# An antibody Fv against a DUF4303 protein from Erysipelothrix

The target is a DUF4303 domain-containing protein from Erysipelothrix, and the sequence used may be just one domain of it.

Target: MVVSKRTAIANIKKETGLFLEENMKHFIIDNASMEFYAMAVDVNSQNGMLSISLNTDFDFKKKLLQYRIQSQNDQYNQNDAIERLKFTTNEWHYQAFASMCPLNEDLYEHYFSQNFETYLDIITACLIEFKDTEAYDMIPKCDCFSIFCKAEEEPHNISLNRIKRIEDKMVI

Starting antibody Fv: VH: EVQLQQSGVELVRAGSSVKMSCKASGYIFKTQKINWVKQRPGQGLEWIGYNEPFEGDKAYNEKFKGKTTLTVDKSSSTAYMQLRSLTSEDSAVYFCARLEGWFFDDLKVYWGQGTTLTVSS VL: DIQMTQIPSSLSASLGDRVSISCRASQDVKDYLNWYQQKPDGTIKLLIYFSDQLSSGVPSRFSGSGSGTDYSLTISNLEQEDIATYFCQQKDSLPVTFGGGTKLEIK

In silico complex, binder last:
Amino acid sequence: MVVSKRTAIANIKKETGLFLEENMKHFIIDNASMEFYAMAVDVNSQNGMLSISLNTDFDFKKKLLQYRIQSQNDQYNQNDAIERLKFTTNEWHYQAFASMCPLNEDLYEHYFSQNFETYLDIITACLIEFKDTEAYDMIPKCDCFSIFCKAEEEPHNISLNRIKRIEDKMVI
Amino acid sequence: EVQLQQSGVELVRAGSSVKMSCKASGYIFKTQKINWVKQRPGQGLEWIGYNEPFEGDKAYNEKFKGKTTLTVDKSSSTAYMQLRSLTSEDSAVYFCARLEGWFFDDLKVYWGQGTTLTVSS
Amino acid sequence: DIQMTQIPSSLSASLGDRVSISCRASQDVKDYLNWYQQKPDGTIKLLIYFSDQLSSGVPSRFSGSGSGTDYSLTISNLEQEDIATYFCQQKDSLPVTFGGGTKLEIK
Repeated sequence: MVVSKRTAIANIKKETGLFLEENMKHFIIDNASMEFYAMAVDVNSQNGMLSISLNTDFDFKKKLLQYRIQSQNDQYNQNDAIERLKFTTNEWHYQAFASMCPLNEDLYEHYFSQNFETYLDIITACLIEFKDTEAYDMIPKCDCFSIFCKAEEEPHNISLNRIKRIEDKMVI
Repeated sequence: EVQLQQSGVELVRAGSSVKMSCKASGYIFKTQKINWVKQRPGQGLEWIGYNEPFEGDKAYNEKFKGKTTLTVDKSSSTAYMQLRSLTSEDSAVYFCARLEGWFFDDLKVYWGQGTTLTVSS
Repeated sequence: DIQMTQIPSSLSASLGDRVSISCRASQDVKDYLNWYQQKPDGTIKLLIYFSDQLSSGVPSRFSGSGSGTDYSLTISNLEQEDIATYFCQQKDSLPVTFGGGTKLEIK
């Protein structure tokens, strides 16, 4: 049976929504005493796999201290280096604690392997919708909480520009 | 059923200000943005800007910044647009509009009926 | 700002005809393009979103196509109720911009 691109997109929306809601509810029940500054969804360009990560300010400061001690210069006193470390999900305490593919490998390859930016836009739209859910409200958040979708090795400013750009597309 | 009900016809003198309304009925969504669009007689559509009622996010088309002020009254689910220093160039039909749904799937755009503004000298 | 050029500006056709309206963007809008119908009484209705997706309740004789900078709206089997002005709209970036419109008349 042939699955249309329209149906594939609808499936991504449904599966990603369920994935975010179920896993975040489960995670927060086990981690209710924490306070988080960011949530990220890393997206694998080869197969479209999604991975959820979170970090706390406490865990970030611990990691920053480690890098300052190991460094032989003062690079981790510079604001841009601190910001890069803060949003490098590979350094987060709660990295990739849940993962899934919202679309099977054949459909992902067919519709999105040569159009990965559209896939990122779809996942980013799912994240924007997730902000309206009970699961999102359950996250213990600091005042400057950030939520974003991220490709591998992507600079944080690119991820932020994407969420802003997708929010603008949801204007009218 | 969600509808946008706009205020009626306005006839005003050049140099004055006018404030028109757009009342939403039905459900109010957390991220709902109320847009305003201008249509001069026999011409196309120009986007003016939007206001988002819950977090206060708003944006203006640069062309209209300084001409317009967009506000919202949350308690009445009513968006307002004020136009100042009116000229004949401001004579137009003004629509409010909002998006519902997902822009990749099941997207809807609801439009008000329009408010006709005529600016006399 | 992304400029949207719509051709033709007016169009006269017979009942049952197939007509096409062209919309060209000044830069790639990545399929973030809508088509609207404005009836003679001024009411506006979404027909097509994301370049080729039919809005709920819109007859299947309407279709959208294109990519990049070049997009089209096609109306097949033209009916009397299709008398309207048609607009394209890009939503790739702010400010949102519209084509100049195509006025459709039935001869």

The site combines helical surface, including I9, K13 and much of the stretch from D121 to D137, with the end of the chain, where a helix bearing I166 to K169 runs into a tail of M170, V171 and I172. Heavy CDR-H3 starts out against both helices and tail, while light CDR-L3 meets K169 and I172.

Every structure and change in binding here comes from a computational model judging predicted interfaces, not from measurement. Numbering is sequential along each chain. Antibody residues are marked heavy or light, and unmarked residues belong to the target.

## The heavy loops across the helices and tail

The first candidate carries heavy F29→K/L99→N/W102→N/D105→V and scores above the starting design. Heavy K29 packs against D132, where the phenylalanine had no steady contact. Heavy N99 trades the leucine's packing along the whole tail for a hydrogen bond to the M170 backbone, while still touching V171.

Heavy N102 gives up most of the tryptophan's broad helix contact but keeps K13 and hydrogen-bonds to E129. Heavy V105 packs against I9 and A10, nonpolar residues that the aspartate did not engage and that should suit valine better. No single substitution can take the credit, and all four carry forward.

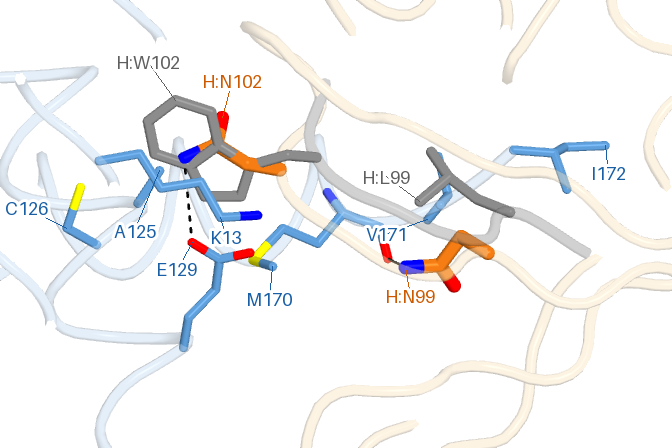
Heavy W102→N and L99→N near target K13, E129 and M170 to I172, with old side chains gray, new ones orange and target residues blue. Each close-up shows one of several predicted models, with close polar atoms joined by dashes; the text counts only contacts that most of the models share.

With heavy L107→W and light Y32→T, the next candidate ranks better than the best design so far. The leucine had no steady target contact, whereas heavy W107 lies against M170, V171 and I172, plausibly because its large ring can span that hydrophobic tail. Light T32 packs against K169 as the tyrosine did, and heavy K33 gains hydrogen bonds to the E167 and M170 backbones. The tryptophan is the likelier contributor, though it is not tested alone. Both substitutions are kept.

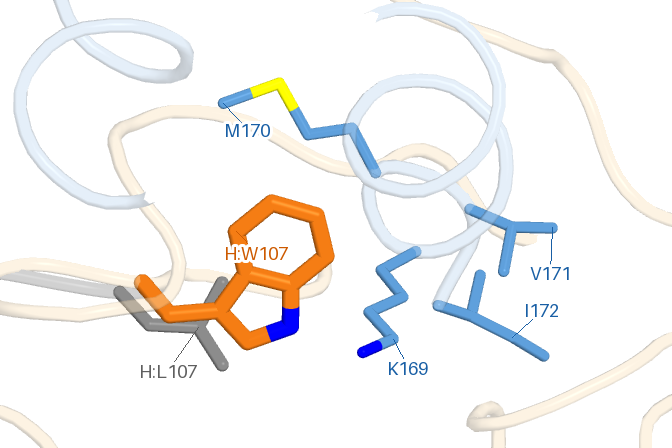
Heavy L107→W beside target K169, M170, V171 and I172.

## The edges of the interface

Light V29→I ranks about level with the best design so far. Neither side chain at this CDR-L1 position makes steady contact with the target, so the extra carbon presumably has nothing there to bury. The valine stays.

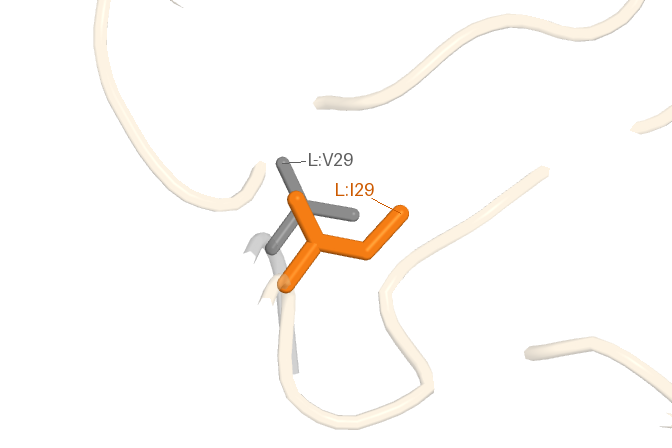
Light V29→I, with no target residue near enough to draw.

Light S51→A, in CDR-L2, leaves the score essentially unchanged. Serine and alanine alike make no lasting target contact, so removing the hydroxyl costs no interface hydrogen bond. The serine is retained.

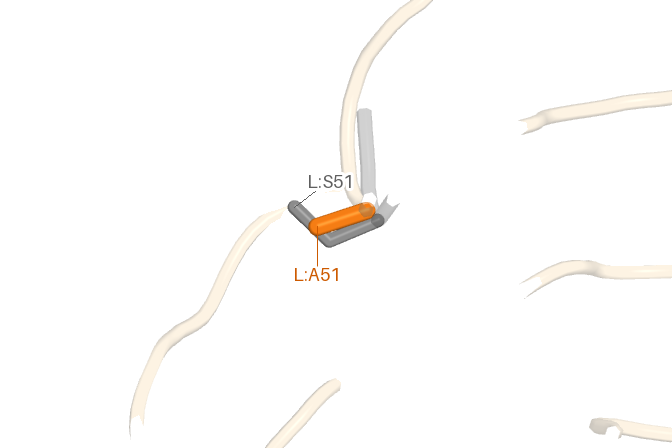
Light S51→A, with no target residue close enough to show.

Heavy K29→R is about as good a predicted binder as the best design so far. Arginine packs against D132 just as lysine does, suggesting that either long, positive side chain serves beside this acidic residue. Heavy K29 remains.

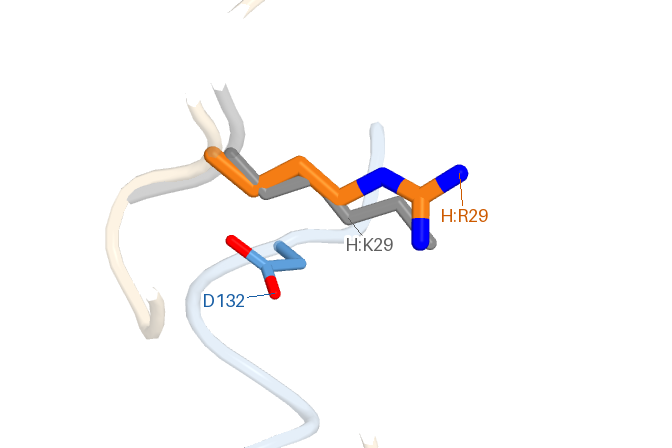
Heavy K29→R next to target D132.

## CDR-H3 and its neighbours between the helices and tail

Heavy K33→E/G101→S/F103→M together with light K91→S scores far below the best design so far. The model cannot place this antibody with confidence, so only the old contacts can be read. Heavy K33 bonded to the backbones of E167 and M170, light K91 to those of K169 and I172, and heavy F103 packed against I166, K169 and M170.

Lysine can donate hydrogen bonds to backbone oxygens, which glutamate cannot do and serine may be too short to reach. Losing both lysines is a plausible cause, but the four effects cannot be separated. None is kept.

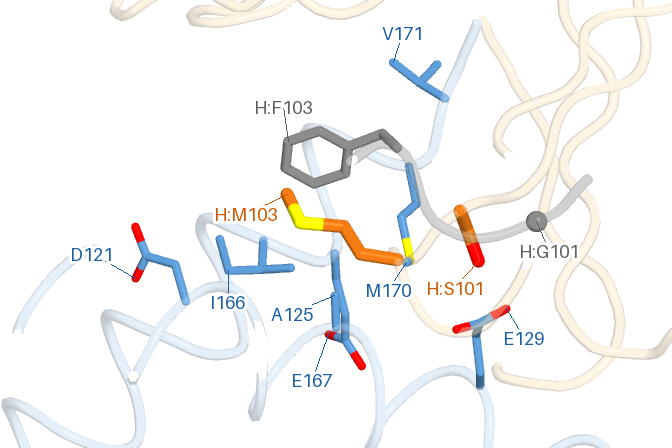
Heavy F103→M and G101→S, laid onto the earlier design's pose near target A125, E129, I166 and M170.

The pair heavy N102→F/F104→Y is inferior by the score. Heavy F102 covers K13, I122, A125, C126 and E129, much as the original tryptophan did, but loses the asparagine's hydrogen bond to E129. Heavy Y104 keeps D121 and I122 but loses A125, and heavy V105 and D106 stop packing against K13. Wider coverage at heavy 102 apparently does not offset these losses, and the pair is dropped.

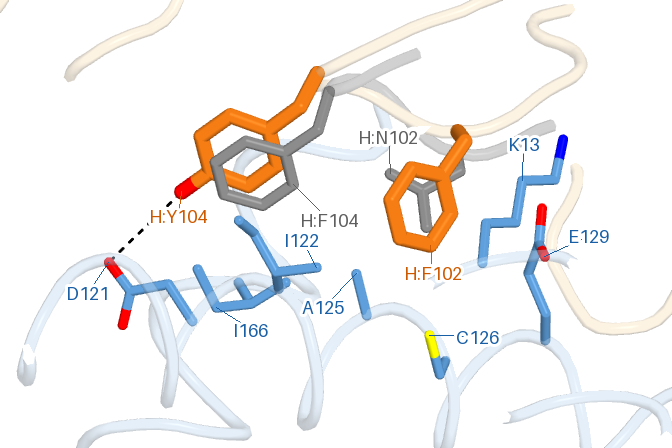
Heavy N102→F and F104→Y near target K13, D121, I122, A125 and E129.

Heavy G101→I/N102→D makes a much poorer predicted binder. Heavy I101 packs against M170, which the glycine only grazed, but heavy K33 loses its hold on M170 and V171, perhaps through crowding. Heavy D102 forms a salt bridge with K13, yet also puts a negative charge beside E129, the asparagine's former hydrogen-bond partner. A new salt bridge has to be weighed against the other charges around it. Neither substitution is adopted.

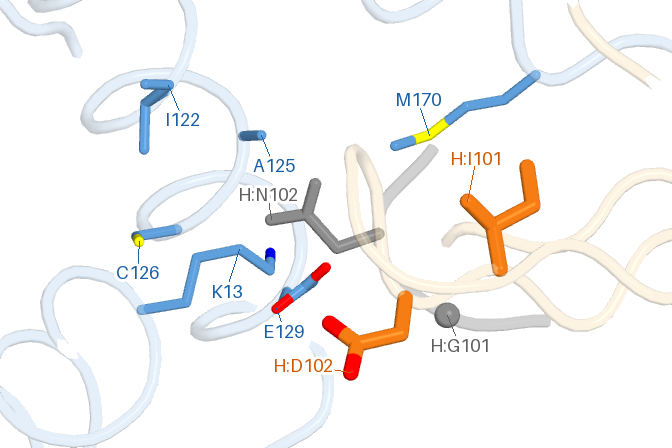
Heavy N102→D and G101→I near target K13, E129 and M170.

Combining heavy G101→N/N102→S/F103→E with light D92→Q ranks far worse than the best design so far. Heavy N101 finds no steady partner, and the shorter heavy S102 loses the bond to E129. Heavy E103 brings a charge to the spot where phenylalanine packed against I166, K169 and M170, and merely brushes K169. Neutral light Q92 forfeits the salt bridge to K169. Polar and hydrophobic contacts disappear together, which probably explains the large drop, and the set is discarded.

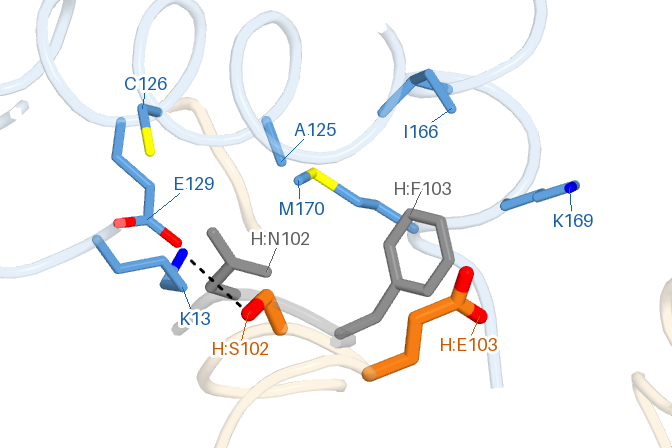
Heavy N102→S and F103→E near target K13, E129, I166, K169 and M170.

On its own, heavy F103→P is superior by the score. Proline gives up the phenylalanine's contacts with I166 and K169, keeps M170 and adds A125, while neighbouring heavy F104 now reaches I166. The compact ring may leave room for that neighbour and may also stiffen the loop. This becomes the best design so far.

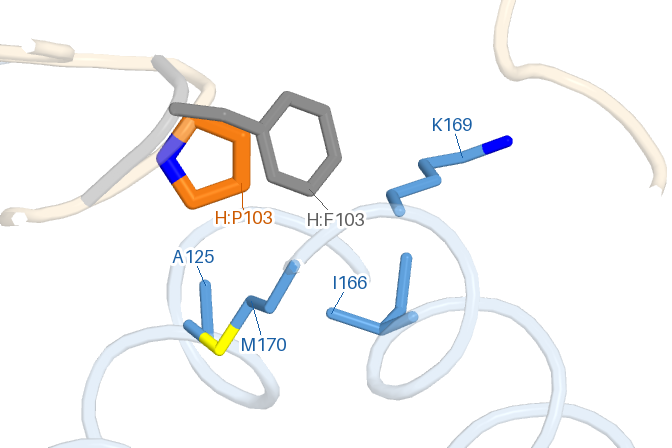
Heavy F103→P among target A125, I166, K169 and M170.

## CDR-H1 and the residues around the tail

Heavy K30→Y/P103→F/V109→I with light Q89→G scores below that design. Heavy Y30 packs against I128 and K131 and hydrogen-bonds to K131 and E167, but lacks the lysine's salt bridge to D137. Heavy I109 touches I172 as valine did, and light G89 loses only a faint contact there.

With phenylalanine back at heavy 103, heavy F104 loses I166 again. Heavy W107 also stops packing against I172, and light K91 loses its bond to that residue's backbone. Undoing the proline probably accounts for some of the decline. None of these is carried forward.

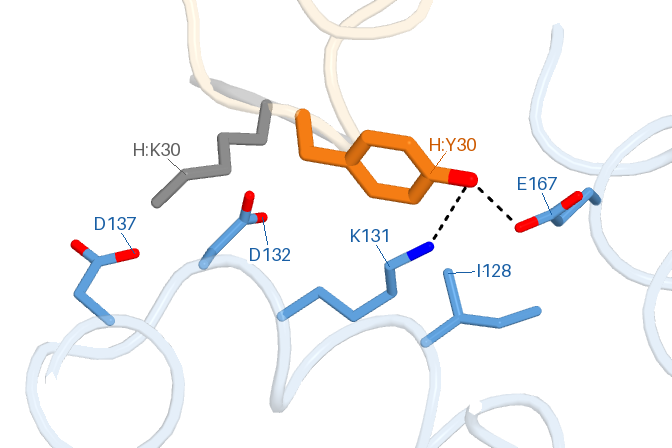
Heavy K30→Y near target I128, K131, D132, D137 and E167.

The candidate with heavy N102→T/W107→Y is far inferior by the score. Heavy T102 preserves the hydrogen bonds to E129 and adds packing against A125 and M170. Heavy Y107, however, touches only M170, whereas tryptophan covered all three tail residues and bonded to the I172 backbone. Heavy K33 and P103 also lose their packing on M170. The contacts point mainly to the smaller ring at heavy 107, although the threonine could share the blame. Both are set aside.

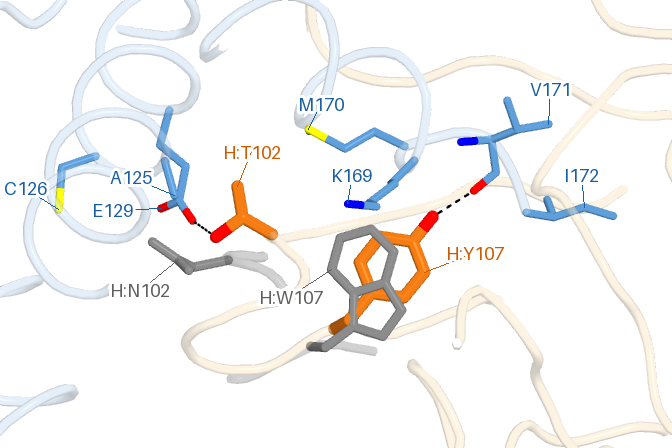
Heavy N102→T and W107→Y near target A125, E129 and K169 to I172.

Heavy N35→D/N99→K/G101→W/V109→P ranks much worse, and the model finds no reliable arrangement for the complex. Previously, heavy N35 bonded to the V171 backbone and packed against V171 and I172, heavy N99 touched V171, and heavy V109 touched I172. Two new charges beside a hydrophobic tail, a bulky ring replacing glycine and a proline at the base of CDR-H3 could each be disruptive. The best design so far stands.

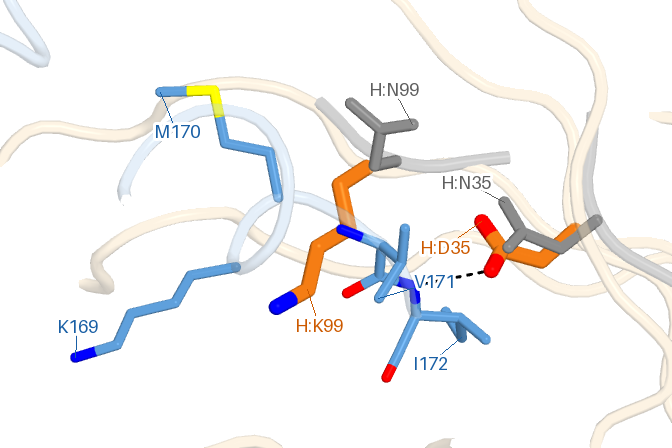
Heavy N35→D and N99→K with target K169, M170, V171 and I172.

Heavy K33→I alone gives a poorer predicted binder. Isoleucine still packs against V171, but loses the lysine's packing on M170 and its hydrogen bonds to the E167 and M170 backbones. Heavy N99 picks up a bond to M170, apparently without making up the difference. Even beside a hydrophobic tail, this position seems to benefit from lysine's reach and amino group, so heavy K33 stays.

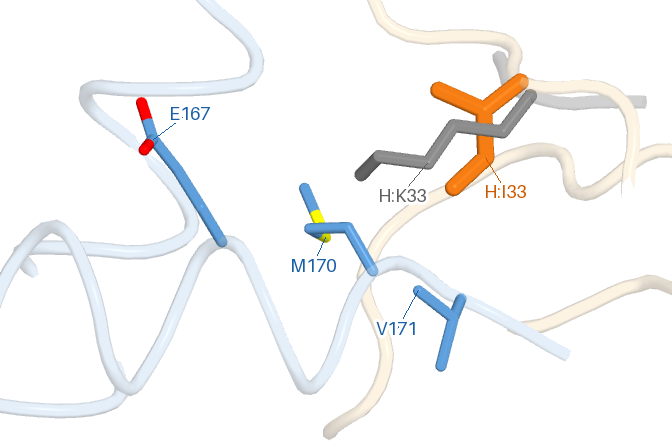
Heavy K33→I beside target E167, M170 and V171.

## The whole interface

The best design overall carries heavy F29→K/L99→N/W102→N/F103→P/D105→V/L107→W and light Y32→T. It scores far above the start, and its interface is predicted with confidence.

Final design: VH: EVQLQQSGVELVRAGSSVKMSCKASGYIKKTQKINWVKQRPGQGLEWIGYNEPFEGDKAYNEKFKGKTTLTVDKSSSTAYMQLRSLTSEDSAVYFCARNEGNPFVDWKVYWGQGTTLTVSS VL: DIQMTQIPSSLSASLGDRVSISCRASQDVKDTLNWYQQKPDGTIKLLIYFSDQLSSGVPSRFSGSGSGTDYSLTISNLEQEDIATYFCQQKDSLPVTFGGGTKLEIK

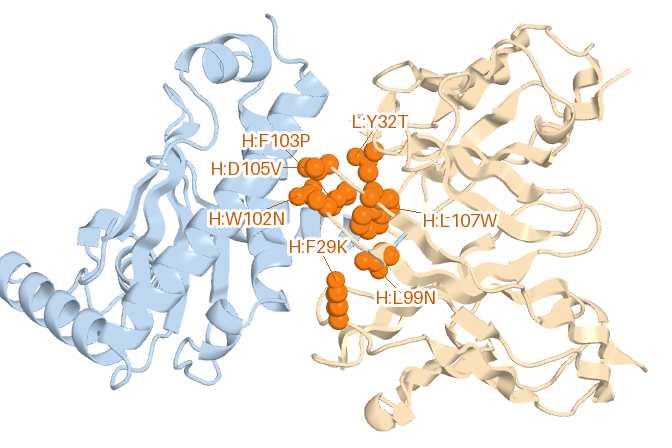
The final complex, with the target pale blue, the antibody pale orange and side chains that differ from the start as orange spheres.

## What this target wants from a binder

The predictions favor gripping the M170 to I172 tail by both its side chains and its backbone. Tryptophan at heavy 107 covers the side chains, helped by heavy V109 and W111. Heavy K33, heavy N35 and light K91 supply backbone hydrogen bonds, while acidic light D92 pairs with K169.

On the helices, they favor a small, neutral hydrogen-bonding residue at heavy 102 facing E129, proline at heavy 103, and nonpolar heavy F104 and V105 against I122, I166, I9 and A10. At the edge, heavy K30 pairs with D137, and lysine or arginine serves at heavy 29. The proline and heavy K33 have the firmest support, since each is tested alone.

The predictions argue against removing the lysines that hold the tail, shrinking heavy W107, putting negative charge at heavy 102 or 103, or replacing heavy G101, although most of that evidence comes from combined substitutions. Conservative changes at light 29 and 51, away from the target, make no appreciable predicted difference.